# Editing a 63-residue minibinder against a DUF6891 protein

The target was a DUF6891 domain-containing protein from Corynebacterium.

Target sequence: MEISDSLRQQLNHWILPGFMTLDEVHEAVDDNELEDVYSDDDPHAAAEQVWKERKAQEPEWDHPTDYDRVKAAFDDMEGQGLVTGMSLGFDVSDCNELLGEERTPIDAPEGEYPYREWASCGFHMQDAEGLAYEPTELYLVFGAWAPGPPIAGEVDAEKLRKGYPERKDEWARMDAALGRFLVDILKRHDLEVEWDGDPRGRIQLLNLTWRKPLPAEGA

Starting binder, the first template: REYSKELKERMLKYMLDDLNELAQKHGFDSTDSMSADDLDKLLDEFMRDNIIEVQRELHAPLQ

The predicted pose of the binder on its target:
């Protein structure tokens, strides 16, 4: 069956990034009423076709892919005490909140940071949709809750214990140190990175060809 | 999302300059000039847009 260009583009946004199961794609077709929007198409059948086309491509990919590089960079970050997340949450605020919820509580004295993970890096579902294009870019959110070992030498821990606003200024320095640390990791994993050095901005990965295998069906 | 009264009180104590800037963006002179309902909405907006900074404040040492 021939799929209209606009329906195929919508399905590509959901399927090609590789974060949704086929069941979740079918749920999204229903939740977005695509059978009404694309009344001349069969959106459920189109989703099955796009899925099969992508699955057929997967064995032909040369490794490492850009997905492999991002995965390895994120694993490296986790090995150094960060929480990471791919296609996590709906927007920046949701992504950051969910990353924070993934932290592992520890016993800590009152007034001390009570989690094992000291910082986060990730991206949300809306930015993940852009991974359907080749080449594409990807914005990463990041932030530190505490001055972890890789950046501790660049942060004045006494200022973090002071009252506001001295603590606020040092948080910005902490996030800038985190950003530099993350850029170094991403570059060591052969990713092209752009960041202007402002911790309030996001790190951008450039010139990606995203090739993540689709999830197992029915999982 | 419902946030605790204690967290909102800490925000008003420690992040007041940023909150006043946001209030002014919405056309108020400061947080002092806002109704309780308007202030609560302001705090929720601030928390949503600044979640990591708020999370840091939740665990900051008290003076």

All structures and binding effects described here were computed, and none was measured.

## Candidate 1: Ile52Tyr and Arg56Trp

Together, Ile52Tyr and Arg56Trp were predicted to be deleterious. In the template's third helix, Ile52 lay against target Asn96 and Gly143, while Arg56 paired with target Asp175, hydrogen-bonded to the Ala144 backbone and rested on Trp171. The candidate could not be placed reliably on the target, so added bulk and lost charge were both possible causes.

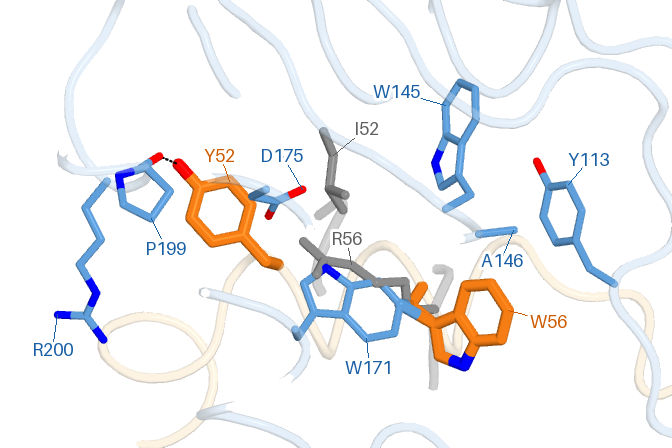
Ile52Tyr and Arg56Trp near target Trp145, Trp171 and Asp175, with old side chains gray, new ones orange and target residues blue. Dashes in these pictures mark polar contacts in a single prediction; the description keeps to bonds found in a majority of the models.

## Candidate 2: Arg56Met

Arg56Met alone was expected to reduce affinity. Methionine offered a long, flexible chain, but nothing to replace arginine's bonds to target Asp175 and Ala144. No dependable pose emerged, though the result suggested that the charged tip mattered.

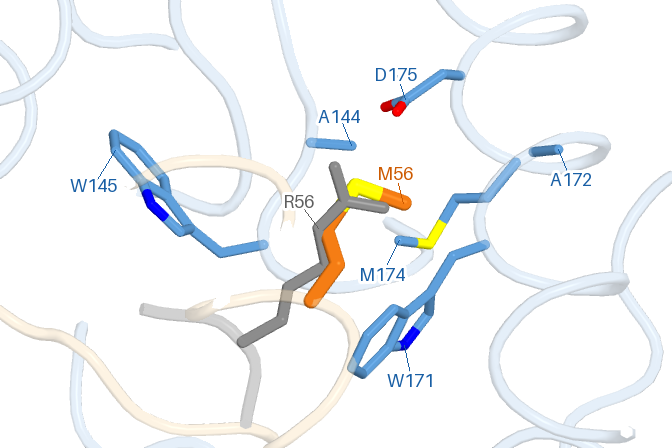
Arg56Met overlaid on the template's pose, with target Ala144, Trp171 and Asp175.

## Candidate 3: Gln55Leu and His59Phe

The pairing of Gln55Leu with His59Phe was predicted to be deleterious. Gln55, in helix 3, had hydrogen-bonded to target Trp145, and His59, in the following loop, had leaned on target Pro114 and Tyr115. Leucine could not supply that hydrogen bond, but the new contacts were uncertain and neither edit was isolated.

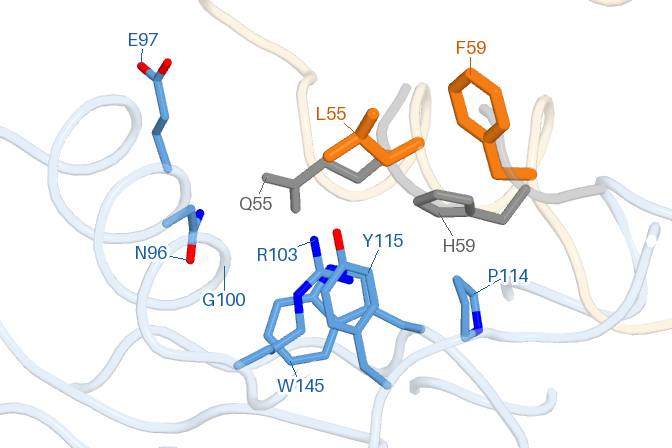
Gln55Leu and His59Phe on the template's pose, with target Pro114, Tyr115 and Trp145.

## Candidate 4: Asp17Glu and Leu58Glu

Asp17Glu with Leu58Glu was predicted to be beneficial. Neither position 17 in helix 1 nor position 58 in helix 3 touched the target consistently, before or after, so the contacts did not explain the gain. Both glutamates were carried into the new template.

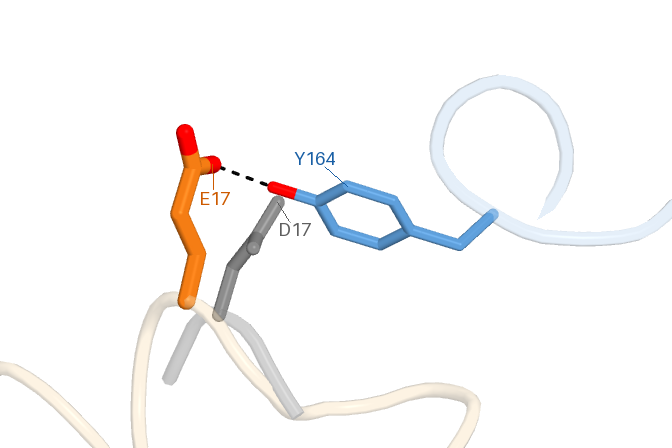
Asp17Glu with target Tyr164.

## Candidate 5: Asp49Ser and Glu57Asp

Combining Asp49Ser and Glu57Asp was expected to reduce affinity sharply. Asp49, in helix 2, had only grazed target Ser93, whereas Glu57, in helix 3, had formed a salt bridge with target Arg167. Aspartate's shorter reach and lower helix propensity may have hurt, but the binding mode was unresolved and the serine could also have contributed.

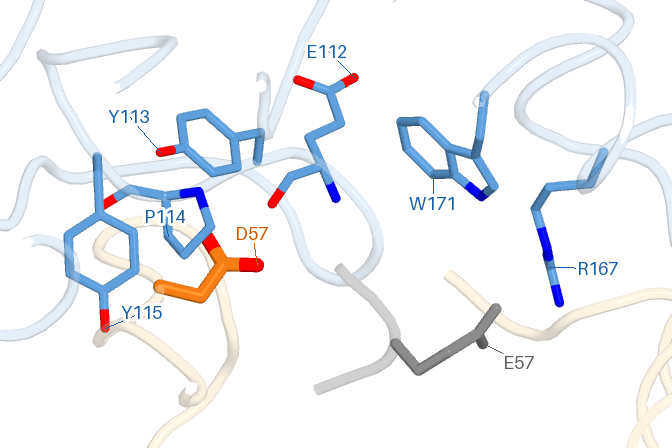
Glu57Asp on the template's pose, with target Arg167 and Trp171.

## Candidate 6: Glu17Asp and Ile51Ala

Glu17Asp plus Ile51Ala was predicted to be strongly deleterious. Glu17 had no stable contact, but Ile51, in helix 3, had nestled against Ser93, Asn96 and Glu97 on a target helix. Alanine probably left much of that surface uncovered, although no trustworthy pose confirmed this and the reversion at 17 may have added to the cost.

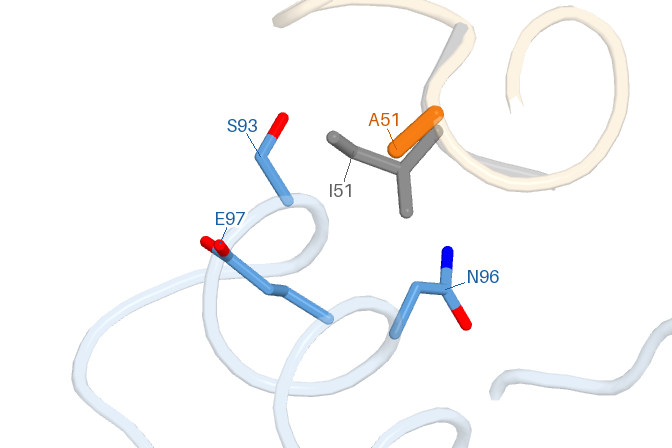
Ile51Ala on the template's pose, with target Ser93, Asn96 and Glu97.

## Candidate 7: Tyr14Lys and Gln63Tyr

A large reduction in affinity was expected from Tyr14Lys with Gln63Tyr. Tyr14, in helix 1, had lain against target Tyr164, and the terminal Gln63 had hydrogen-bonded to the backbone of target Arg161 and touched Lys162. Losing either the ring or the amide could have mattered, and the new residues could not be located with confidence.

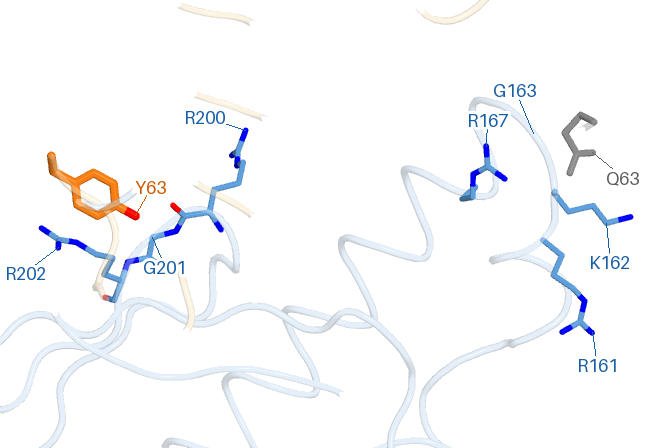
Gln63Tyr on the template's pose, with target Arg161, Lys162 and Gly163.

## Candidate 8: Gln55His

By itself, Gln55His was predicted to be highly deleterious. Glutamine had both hydrogen-bonded to target Trp145 and pressed against it. Histidine also offered hydrogen-bonding atoms, so the site seemed to need glutamine's particular reach and geometry, though the candidate's own contacts remained unclear.

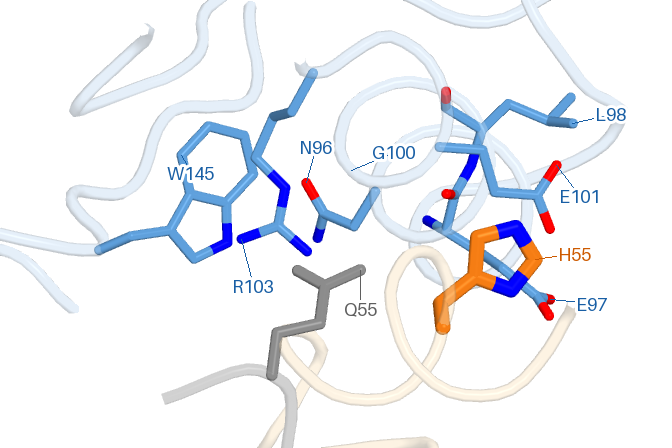
Gln55His on the template's pose, with target Asn96, Gly100 and Trp145.

## Candidate 9: Ile51Gln

Ile51Gln was expected to reduce affinity greatly, and it yielded no reliable complex. Target Ser93, Asn96 and Glu97 were all polar, yet a polar partner served them poorly. Isoleucine's branched hydrocarbon probably fitted against their backbone and side-chain carbons, a reading consistent with the alanine in candidate 6.

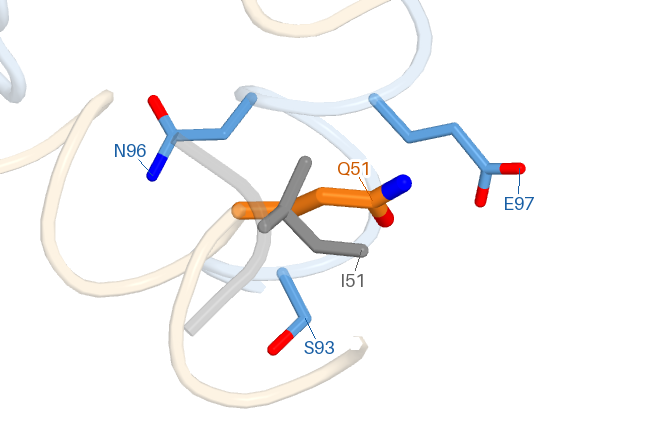
Ile51Gln on the template's pose, with target Ser93, Asn96 and Glu97.

## Candidate 10: Asp18Met and Gln55Tyr

Asp18Met and Gln55Tyr were jointly predicted to be very deleterious. The first removed the helix 1 carboxylate that paired with target Lys168, and the second put a large ring where glutamine had met target Trp145. With the pose undetermined, either or both could have been responsible.

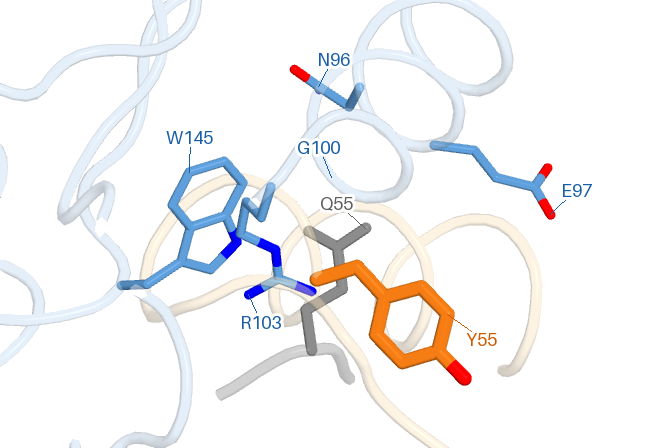
Gln55Tyr on the template's pose, with target Asn96, Arg103 and Trp145.

## Candidate 11: Arg56Tyr

For Arg56Tyr, the prediction was a steep loss of affinity. An aromatic ring might have seemed a natural neighbor for target Trp171, but no convincing arrangement appeared. Like methionine, tyrosine lacked a positive charge for target Asp175, which was a likely reason.

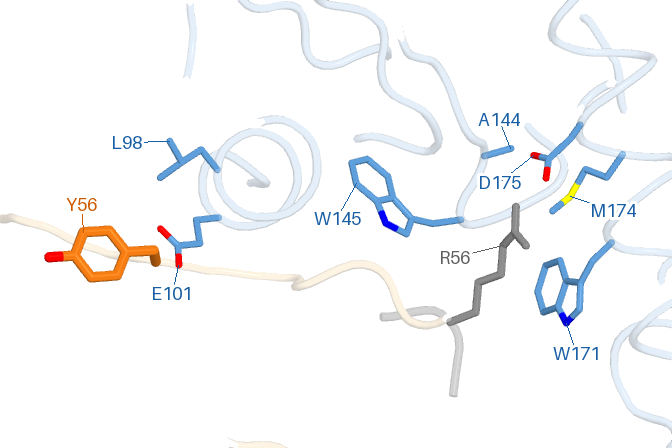
Arg56Tyr on the template's pose, with target Ala144, Trp171 and Asp175.

## Candidate 12: Ile52Gln and Arg56Ala

Ile52Gln alongside Arg56Ala was predicted to be severely deleterious. The isoleucine against target Asn96 became polar, and alanine was too short to replace arginine at target Ala144, Trp171 and Asp175. The placement was uncertain, and since losing Arg56 may have sufficed, little was learned about position 52.

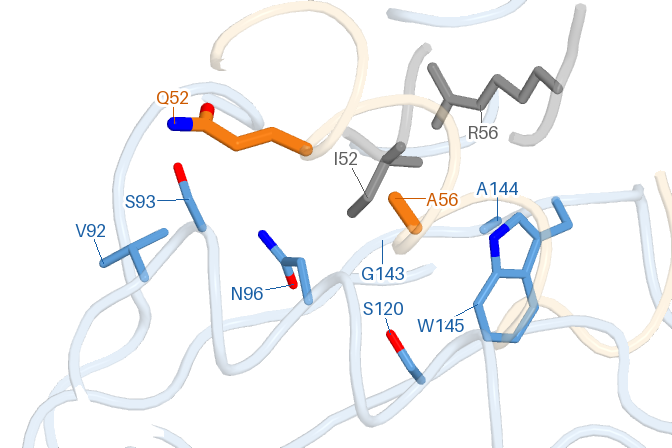
Ile52Gln and Arg56Ala on the template's pose, with target Asn96, Gly143 and Ala144.

## Candidate 13: Tyr14Asp and Gln55Glu

Affinity was expected to fall substantially with Tyr14Asp and Gln55Glu. Aspartate removed the ring that had met target Tyr164. Glutamate kept the shape of the residue beside target Trp145, but traded a hydrogen-bond donor for a negative charge. Either change was a plausible cause, and no firm pose distinguished them.

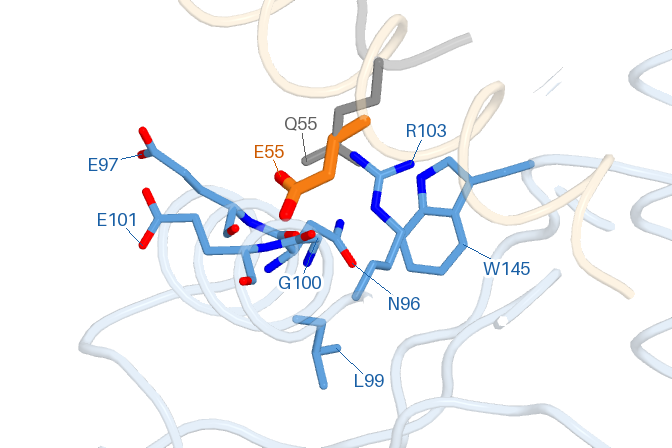
Gln55Glu on the template's pose, with target Glu97, Glu101 and Trp145.

## Candidate 14: Arg48Gln and Arg56Met

Arg48Gln with Arg56Met was predicted to be strongly deleterious, and the complex was poorly defined. Arg48, in helix 2, had hydrogen-bonded to target Ser93 through its own backbone, which glutamine could in principle also do. Suspicion fell more on Arg56Met, already unfavorable alone in candidate 2, without clearing Arg48Gln.

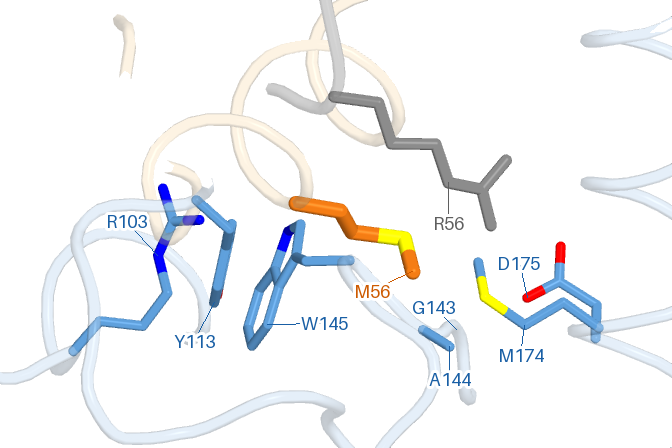
Arg56Met on the template's pose, with target Ala144, Trp145 and Asp175.

## Candidate 15: Asp18Leu and Ala60Val

The Asp18Leu and Ala60Val pair was expected to reduce affinity markedly. Ala60, in the C-terminal loop, had merely brushed target Arg167, while Asp18 had held the salt bridge to target Lys168. As in candidate 10, losing that bridge may have been costly, but a second edit and an unreliable pose again left this open.

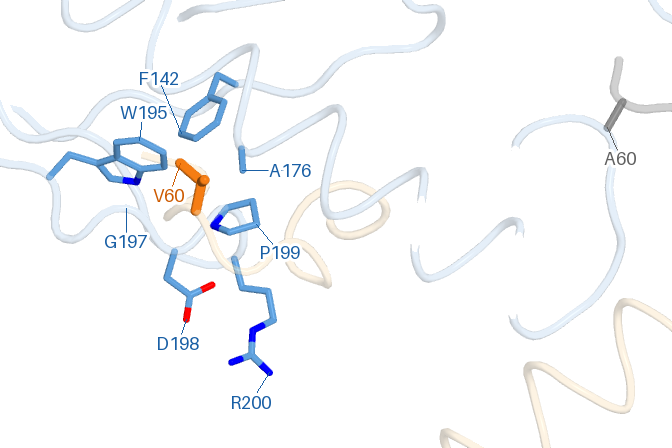
Ala60Val on the template's pose, with target Trp195, Pro199 and Arg200.

## Candidate 16: Arg1Lys and Glu57Ile

Arg1Lys with Glu57Ile was expected to enhance affinity. At the N-terminus, arginine's salt bridge to target Glu97 gave way to a glancing contact. Ile57 gave up the bridge to target Arg167 and settled against Trp171, plausibly because the broad indole suited a hydrophobic partner, although the edits were not separated.

Elsewhere, the Tyr14 backbone gained a hydrogen bond to target Arg167, Asp18 packed against target Lys168, and Gln55 bonded to the backbone of target Asn96. Both edits entered the template.

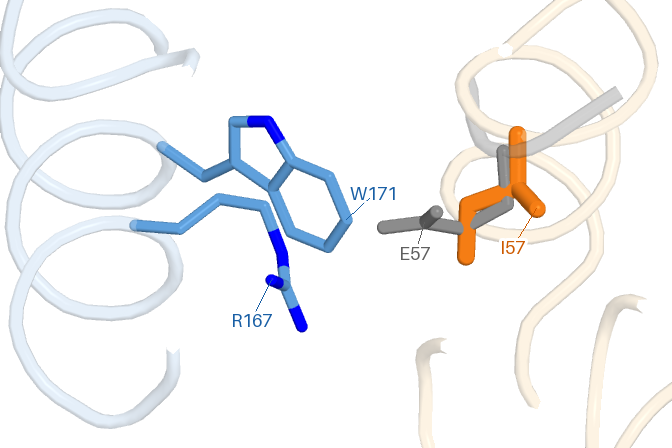
Glu57Ile with target Arg167 and Trp171.

## Candidate 17: Ala60Met

Ala60Met was predicted to be beneficial. Alanine had made no persistent contact in this template, whereas methionine lightly touched target Gly111 and Arg167. Its extra reach may have helped, though such faint contacts were only a partial explanation. Met60 was kept in the template.

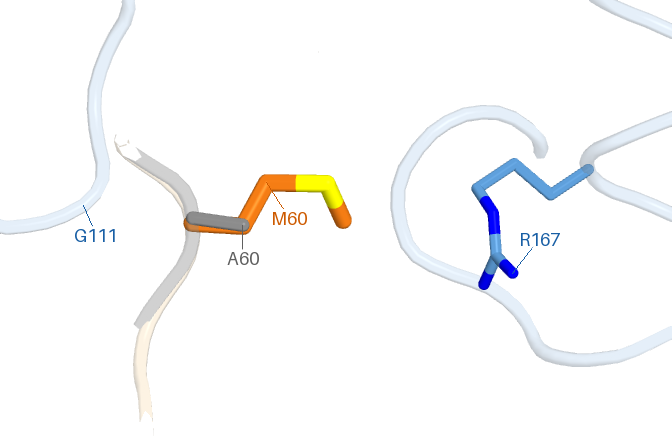
Ala60Met with target Gly111 and Arg167.

## Candidate 18: Tyr14Asp and Glu17Asp

Tyr14Asp combined with Glu17Asp was predicted to be highly deleterious. Tyr14 had lain against target Arg167 and bonded to it through the binder backbone, while Asp14 instead formed a salt bridge with it and touched target Tyr164. Shortening Glu17 removed that residue's own contact with Tyr164. The new charge pair apparently did not repay the lost contacts, and two aspartates may also have destabilized helix 1.

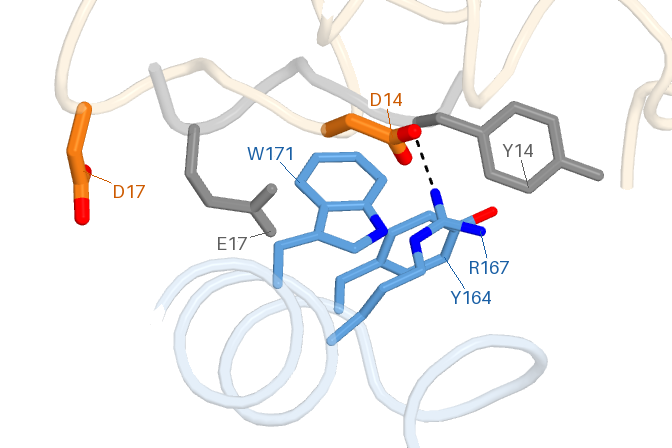
Tyr14Asp and Glu17Asp with target Tyr164, Arg167 and Trp171.

## The resulting design and the target's preferences

Candidate 17 was the best overall, with predicted binding far better than that of the starting binder. It carried Arg1Lys, Asp17Glu, Glu57Ile, Leu58Glu and Ala60Met.

Final sequence: KEYSKELKERMLKYMLEDLNELAQKHGFDSTDSMSADDLDKLLDEFMRDNIIEVQRIEHMPLQ

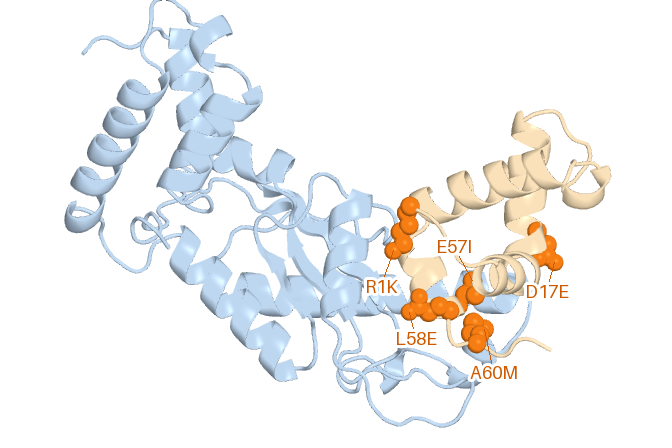
The whole final complex, with the target pale blue, the binder pale orange and side chains that differ from the start as orange spheres.

The predictions favored an interface centered on the binder's third helix. Single edits most clearly supported a branched hydrophobe at 51 against target Ser93, Asn96 and Glu97, glutamine at 55 for target Trp145 and Asn96, and arginine at 56 for target Asp175, Ala144 and Trp171. Methionine was also preferred over alanine at 60.

Paired edits gave weaker support to Ile57 on target Trp171 and, in helix 1, to Tyr14 at target Arg167, Glu17 at target Tyr164 and Asp18 at target Lys168. In the final model, Lys1 and Glu58 also formed salt bridges with target Glu97 and Arg103, respectively.

The predictions argued against shrinking Ile51 or making it polar, replacing Gln55 even with another polar residue, and exchanging Arg56 for an uncharged side chain. Less directly, they disfavored a charged residue at 14 or a hydrophobic one at 18.